Designed minibinder variants against Prosthecobacter sp. lysozyme

Target lysozyme sequence: MPRQVNNATLELVRSFEGLYLEAYRDEAGVWTIGYGHTGFDIAGGAVKPGRKLADENEALAILRVDLDNVAKDVEKLLLIRPKAELNDNQFGALVSFAFNVGIGNLEKSALLRRLNGRDYLGTIPEFAKWNRCNGKVLRGLTRRRNAEAALFCSFPPPVISAS

Starting binder sequence: MVEIFGNTAVYLEGNMLYLARLEDGIIDLVGYKVPDDPDDDNTKVVLDVQIPMDDIEELTEEIFLELVEEYK

This is the structural model for those sequences.
């Protein structure tokens, strides 16, 4: 079964992506809708101008699918066994990171290398290095990376003995 | 700017990343010196202390920043 992101991850990504119920061009000129959904990398082509979503619930449904697709790619890069050693907040932080910076950047990152070596303490500050766009530090990216680091370090609710 | 999730707070000041986590009346406070370049592996732990604070129920931005200022 593919590992899915938890609600904490969904809420984190939603909080940093603005909600747009009508298709718009982002800063890179990419047609975007909902919570950062481009559709370009999904079979069936890009988000079209004039596309509208009915409400926030439709945007959230799209976001969950997008995050689960990124989660599949993240799982392929993880070498930690057993997979449960990485808790759902840690996994979600990686998925949020990859969703924003791209799976290729995660793949080549020192962040992933340290994590796959079980250097959890050394993984935490690696998020902070990814706060630039076009050579400039962006305050929004710094906030986002720090939120991902905080999620990575936080305790998920205990579910080990769930009946 | 401080980001808080649960009982964990994170703050980047220049090249110094500060992280605190409250668990069972103890705050773990960690500081890192972080290079600008993502490909630079010279990230170093420069602060790692455990601070008893059994009189608080949650880690607030105010408490976190006071601790960062005290220990940095």
């Amino acid at each position: 079964m593919p590992r899915q992101v938890n609600n904490a991850t969904l809420e984190l990504v939603r909080s940093f992506e603005g909600l747009y119920l009508e298709a718009y061009r982002d800063e890179a000129g990419v047609w975007t809708i909902g919570y950062g959904h481009t559709g370009f990398d999904i079979a069936g082509g890009a988000v079209k101008p004039g596309r509208k979503l009915a409400d926030e619930n439709e945007a959230l449904a799209i976001l969950r699918v997008d995050l689960d697709n990124v989660a599949k790619d993240v799982e392929k890069l993880l070498l930690i066994r057993p997979k449960a050693e990485l808790n759902d907040n840690q996994f979600g932080a990686l998925v949020s990171f990859a969703f924003n910076v791209g799976i290729g950047n995660l793949e080549k990152s020192a962040l992933l290398r340290r994590l796959n070596g079980r250097d959890y303490l050394g993984t935490i500050p690696e998020f902070a290095k990814w706060n630039r766009c076009n050579g400039k530090v962006l305050r929004g990216l710094t906030r986002r990376r720090n939120a991902e680091a905080a999620l990575f370090c936080s305790f998920p609710p205990p579910v080990i003995s769930a009946s | 700017m401080v980001e808080i999730f649960g009982n964990t707070a994170v703050y980047l000041e220049g090249n110094m990343l500060y992280l605190a986590r409250l668990e069972d009346g103890i705050i773990d406070l960690v500081g890192y010196k972080v290079p600008d370049d993502p490909d630079d592996d010279n990230t170093k732990v420069v602060l790692d202390v455990q601070i008893p604070m059994d009189d608080i129920e949650e880690l607030t931005e105010e408490i976190f920043l006071e601790l960062v200022e005290e220990y940095k």

All structures and outcomes here are computed predictions, and none has been tested by experiment.

1. R21F changes the binder's Arg21, in the third strand, which hydrogen-bonds to the backbone of target Cys153 and lies against target Phe155. Predicted affinity falls sharply, and the starting binder remains the working design. The variant cannot be placed reliably on the target, so its contacts are unknown. A phenyl ring has no hydrogen-bond donor, and any aromatic packing with Phe155 probably fails to replace the polar link to the backbone.

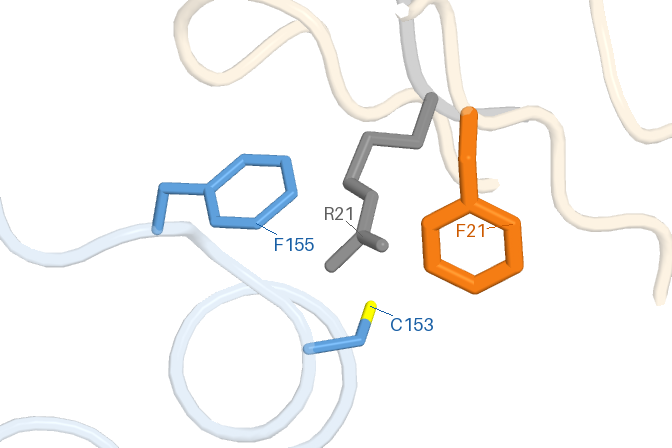
R21F beside target Cys153 and Phe155, with the old side chain in gray, the new one in orange and target residues in blue. Here and below, any dashes link polar atoms that lie close in one sampled model; only those that persist from model to model count as bonds in the text.

2. L17E replaces Leu17, which sits in the same binder strand and rests on Pro125 in a target helix. The predicted effect is strongly negative, and the edit is dropped. No dependable binding pose emerges. A likely cause is the cost of pulling a carboxylate out of water and onto a nonpolar patch that cannot balance its charge.

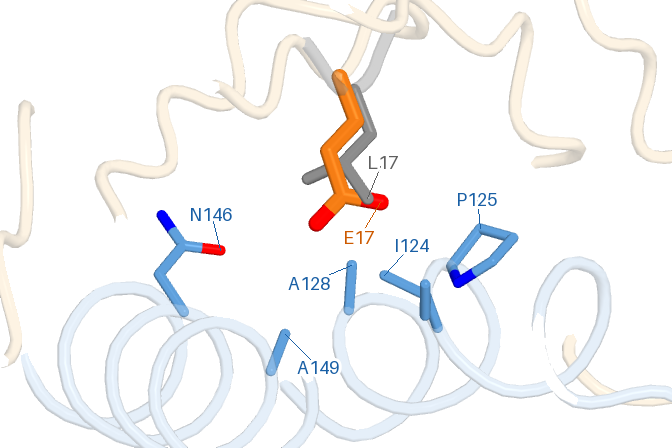
L17E with target Ile124, Pro125, Ala128, Asn146 and Ala149.

3. L19I alters the binder's Leu19, also in the third strand, where it touches target Ile124 and Cys153. The variant ranks about level with the working design and is not kept. Ile19 meets the same residues, while binder Leu17 gains contact with target Ala128 and binder Tyr32 loses contact with Ile124. The two isomers appear to cover this hydrophobic patch similarly well.

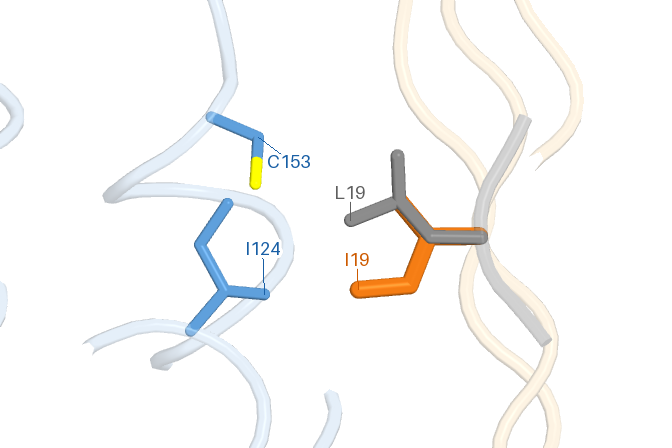
L19I with target Ile124 and Cys153.

4. I63E puts a charge in the binder's helix at Ile63, which has no persistent contact with the target. Predicted binding is essentially unchanged, so the working design stays as it is. Glu63 makes no persistent contact either, which probably explains why so different a side chain matters so little.

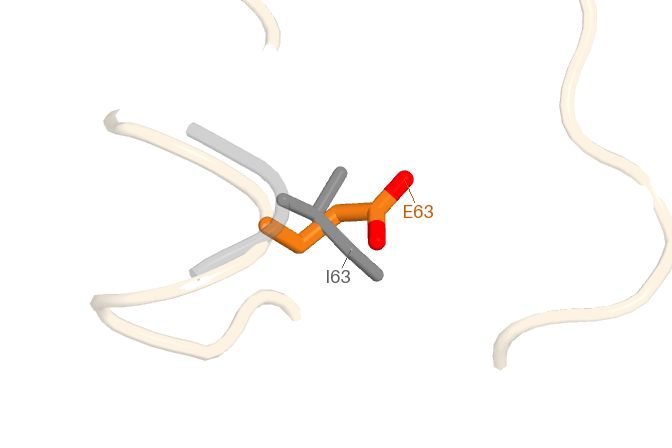
I63E, with no target residue near enough to be drawn.

5. E23Y exchanges Glu23, a third-strand binder residue lying against target Phe155, for an aromatic one. The prediction shows no real difference, and the edit is set aside. Tyr23 also lies against Phe155; binder Arg21 adds packing on target Cys153, and binder Tyr32 loses touch with target Ile124. Offering a ring to this target loop seems to bring no net advantage.

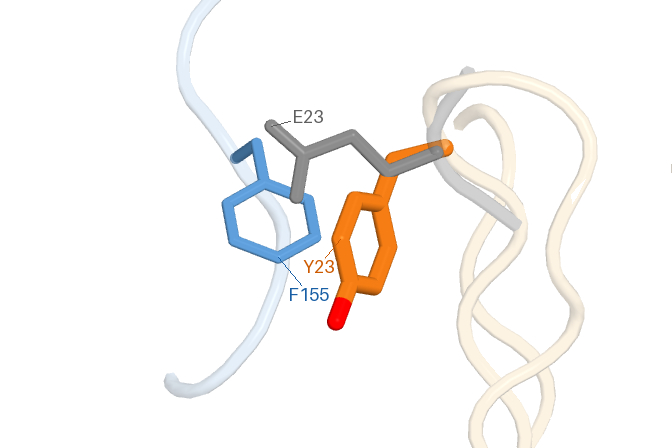
E23Y with target Phe155.

6. M1D changes the binder's N-terminal Met1, a loop residue that leans on Arg143 in a target helix. The variant comes out ahead in the prediction and becomes the working design. Asp1 keeps that contact and adds a salt bridge with Arg143. The gain plausibly comes from pairing a negative side chain with a positive surface, which methionine cannot do.

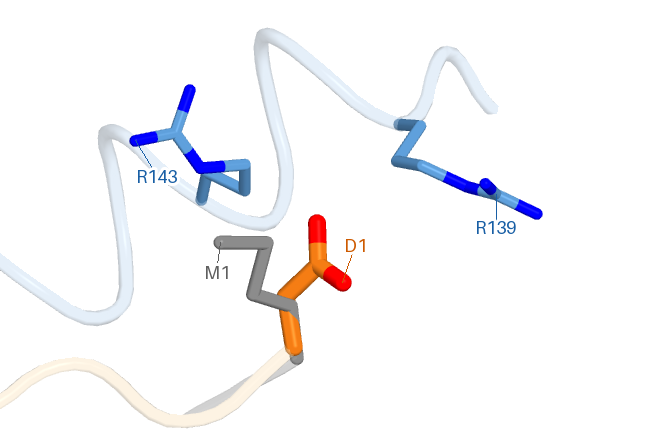
M1D with target Arg139 and Arg143.

7. E3L replaces Glu3 in the binder's first strand, which forms a salt bridge with target Arg143 and packs against Arg143, Asn146 and Ala147. The edit is predicted to impair binding and is discarded. Leu3 touches the same residues but cannot make the salt bridge. This suggests that packing alone does not satisfy the site and that the charge contributes.

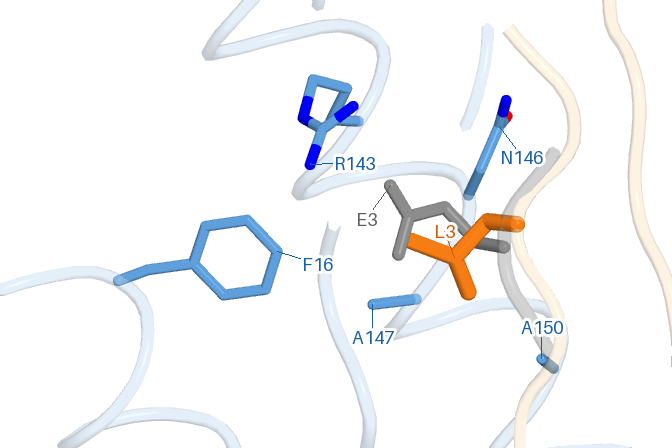
E3L with target Phe16, Arg143, Asn146, Ala147 and Ala150.

8. I27M, P35N and P38D are made together. Binder Ile27, in the fourth strand, has no lasting target contact; in the following loop, Pro35 touches target Lys129, and Pro38 touches Lys129 and Trp130. The variant ranks lower, and none of its edits is kept. Met27 still lacks a lasting contact, and Asn35 and Asp38 only graze Lys129. Binder Asp40 gives up its backbone hydrogen bond to Lys129 and takes over from binder Asp41 both the salt bridge with target Arg113 and the backbone hydrogen bond to target Arg114. Removing the prolines may loosen the loop, but no single edit can be blamed.

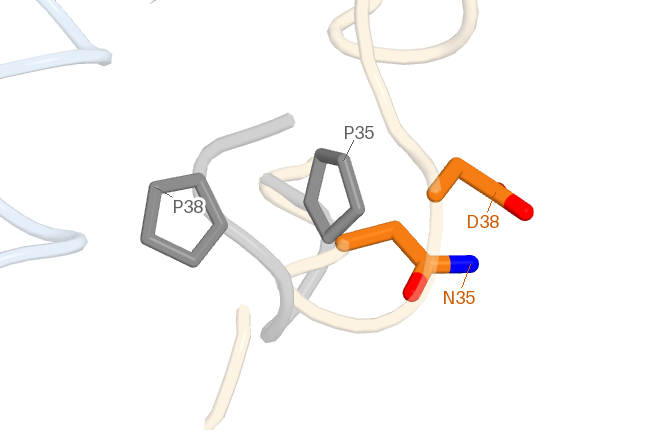
P38D and P35N, with the old binder laid onto the new pose and no target residue near enough to be drawn.

9. F5I changes the binder's first-strand Phe5, which contacts target Ala8, Ala150, Leu151 and Ser154. Predicted affinity rises, and the edit enters the working design. Ile5 keeps Ala150 and Leu151 but trades Ala8 and Ser154 for target Leu12 and Ala147. A smaller, branched side chain may fit this hydrophobic helical surface more closely than a flat ring, and isoleucine is also well suited to a strand.

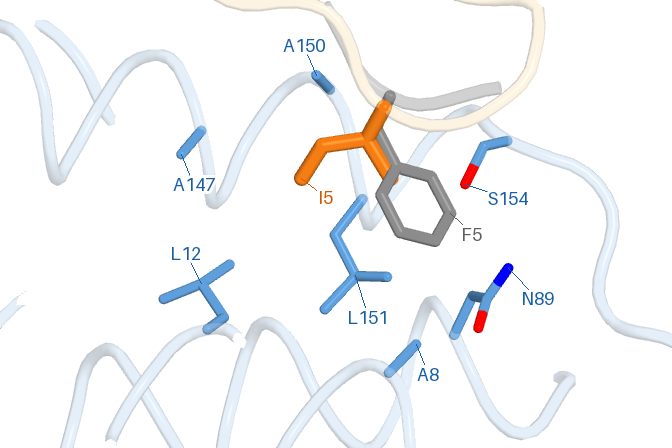
F5I with target Ala8, Leu12, Ala147, Ala150, Leu151 and Ser154 among the surrounding residues.

10. Y11G, E23V and D48K are combined. Binder Tyr11, in the second strand, only brushes target Asn146, while Glu23 and the fifth-strand Asp48 have no steady target contact in the current working design. The predicted effect is positive, and all three edits are carried forward. Val23 packs against target Phe155, Gly11 stays marginal to Asn146, and Lys48 just reaches target Leu121. Binder Asn7 gains a hydrogen bond to the backbone of Phe155, while binder Pro35 loses contact with target Lys129. Closer engagement of Phe155 could account for the gain, although the contribution of each edit is unresolved.

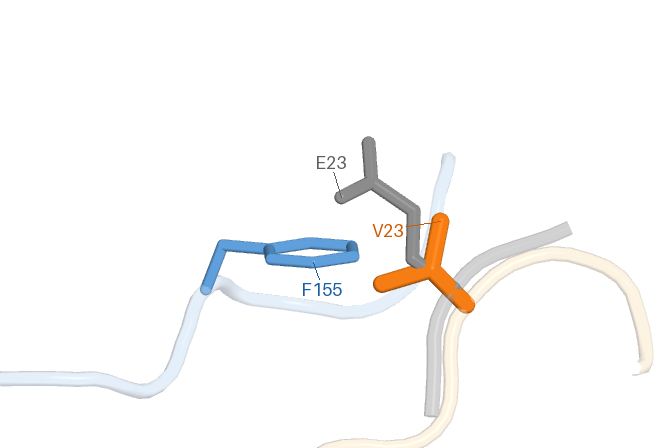
E23V with target Phe155.

11. E3Q, V10D and P38Y are introduced at once. Binder Glu3 holds its salt bridge with target Arg143 and touches Asn146 and Ala147; Val10, in the second strand, covers target Asn146, Ala149 and Ala150; and Pro38 rests on target Lys129. The variant falls far behind in the prediction and is rejected. Its position on the target is too uncertain to assign contacts. Neutralizing Glu3, placing a charge over the alanines and enlarging a loop residue could each be costly, and their effects cannot be separated.

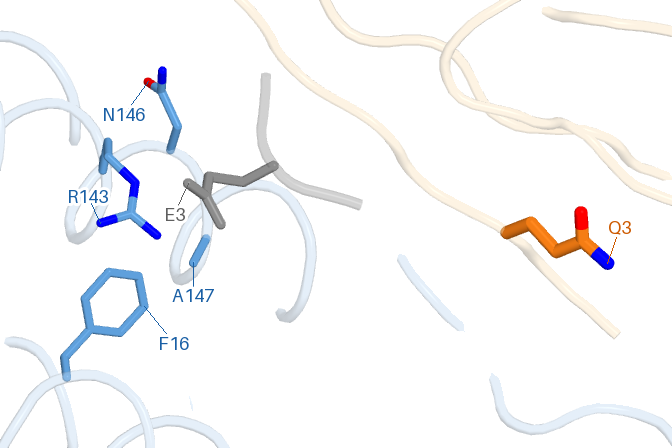
E3Q with target Phe16, Arg143, Asn146 and Ala147, the variant being laid onto the earlier design's pose.

12. E3D shortens the binder's Glu3, the salt-bridge partner of target Arg143, by a methylene group. Predicted affinity falls, so Glu3 stays. Asp3 preserves the salt bridge and the packing on Arg143, Asn146 and Ala147, though binder Thr8 loses contact with target Ser154. The contacts do not clearly explain the decline. Glutamate's extra reach may allow a better geometry, and aspartate is generally less comfortable in a strand.

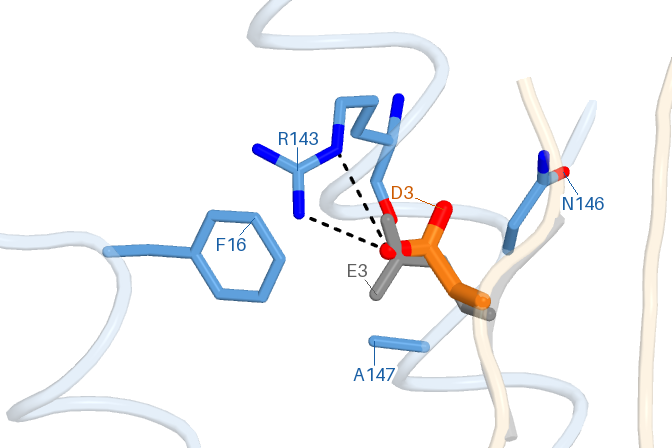
E3D with target Phe16, Arg143, Asn146 and Ala147.

13. E3R reverses the charge of binder Glu3, next to target Arg143, Asn146 and Ala147. The edit is predicted to impair binding severely and is not adopted. Arg3 keeps those neighbors and extends to target Phe16, but brings its positive charge close to Arg143. Binder Asp1, whose pairing with Arg143 had lapsed in the working design, regains it. That apparently cannot offset exchanging attraction for repulsion at position 3.

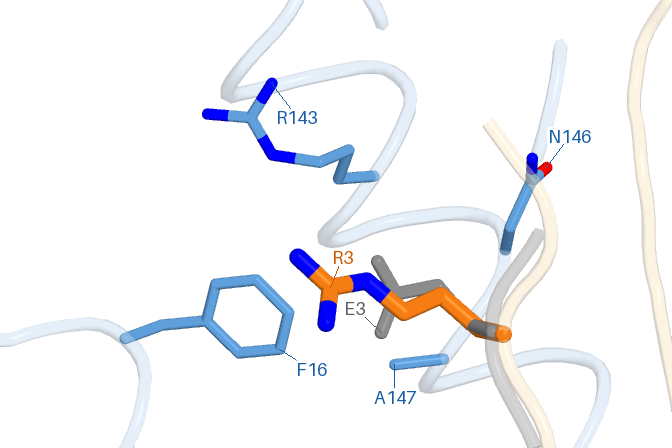
E3R with target Phe16, Arg143, Asn146 and Ala147.

14. D37T removes the charge from Asp37, a binder loop residue in only glancing contact with target Lys129. The predicted effect is neutral, and the working design is unchanged. Thr37 is just as marginal to Lys129. Despite their opposite charges, the aspartate and lysine probably interact too little for the loss to matter.

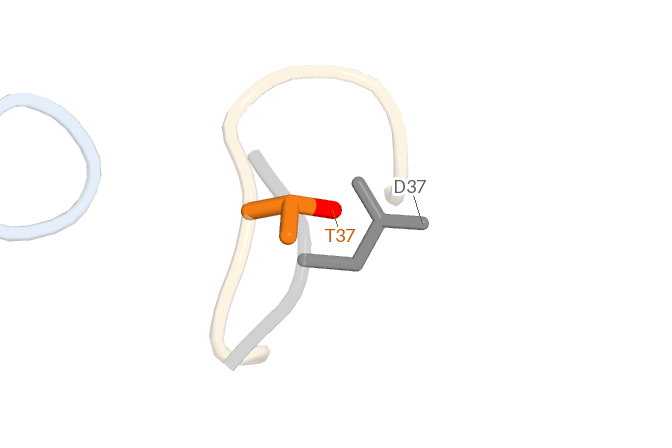
D37T, with no target residue near enough to be drawn.

15. L19M puts a longer, unbranched side chain at binder Leu19, which contacts target Ile124 and Cys153. The variant comes out roughly even in the prediction, and Leu19 is retained. Met19 touches Cys153 but not Ile124. Binder Val30 and Pro35 gain contacts with target Leu121 and Lys129, respectively, while binder Val23 loses target Phe155. These shifts may cancel, and, as with L19I, the position seems tolerant of similarly sized hydrophobic residues.

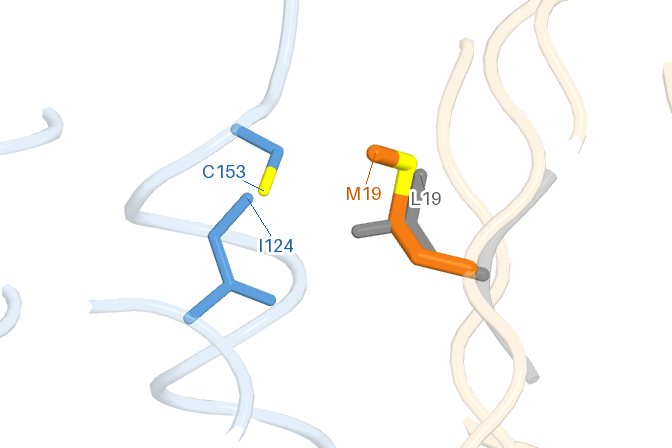
L19M with target Ile124 and Cys153.

16. E3W places a large aromatic group where binder Glu3 pairs with target Arg143 and touches Asn146 and Ala147. The variant ranks far lower and is discarded. Trp3 contacts target Phe16, Asn146 and Ala147 but leaves Arg143 altogether. Binder Ile5 also loses Ala147, and binder Asn7 loses its hydrogen bond to the backbone of target Phe155. Beyond removing the charge, the bulky ring probably disturbs neighboring contacts, which would explain a larger penalty than that of leucine.

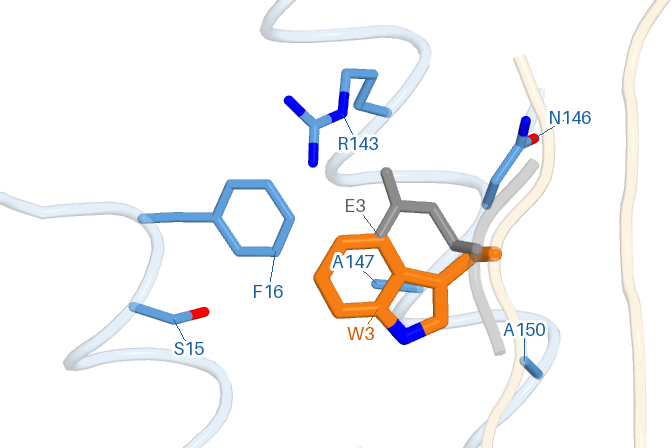
E3W with target Ser15, Phe16, Arg143, Asn146, Ala147 and Ala150.

17. L17V shortens the binder's Leu17, which now lies against both Ile124 and Pro125 of the target. The predicted effect is negative, and Leu17 stays. Val17 reaches only Pro125. Binder Pro38 gains a backbone hydrogen bond to target Lys129, but binder Ile5 loses contact with target Ala147, and binder Asn7 and Thr43 lose their hydrogen bonds to target Phe155 and Lys129, respectively. Taken with L17E, this suggests that the site needs a nonpolar side chain with leucine's reach.

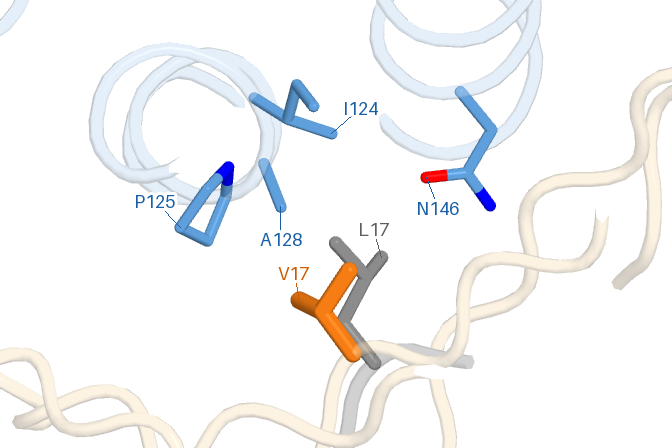
L17V with target Ile124, Pro125, Ala128 and Asn146.

The best design overall is variant 10, which carries M1D, F5I, Y11G, E23V and D48K. It ranks far above the starting binder in predicted affinity, and its interface is modelled with confidence.

Final binder sequence: DVEIIGNTAVGLEGNMLYLARLVDGIIDLVGYKVPDDPDDDNTKVVLKVQIPMDDIEELTEEIFLELVEEYK

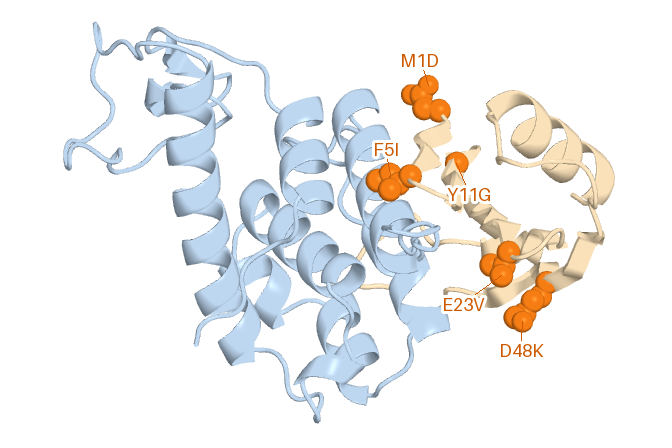
The whole final complex, with the target in pale blue, the binder in pale orange and side chains that differ from the start as orange spheres.

The predictions favor acidic binder residues facing the target's Arg139 and Arg143. Asp1 is preferred to methionine and pairs with Arg139 in the final model, while Glu3 pairs with Arg143. At position 3, aspartate and leucine fare worse than glutamate, and arginine and tryptophan far worse.

On the target's nonpolar helical surfaces, the predictions favor medium-sized aliphatic side chains on the binder: Ile5 rather than phenylalanine against Ala147, Ala150 and Leu151, and Leu17 against Ile124 and Pro125, where shortening and especially a negative charge are to be avoided. Position 19 accepts leucine, isoleucine or methionine. Binder Val10 covers target Ala149 and Ala150, and binder Tyr32 packs on target Leu121, Ile124 and Pro125, though neither is varied alone.

Near the target's C-terminal end, the predictions favor keeping binder Arg21, with its hydrogen bond to the backbone of Cys153, over phenylalanine. Binder Asn7 and Val23 engage the nearby Phe155, but Val23 is supported only as part of a combined change. The same caution applies to keeping the binder's Pro35 and Pro38 in the loop beside target Lys129. The substitutions tried at binder positions 37 and 63, which have little or no target contact, leave predicted binding about the same.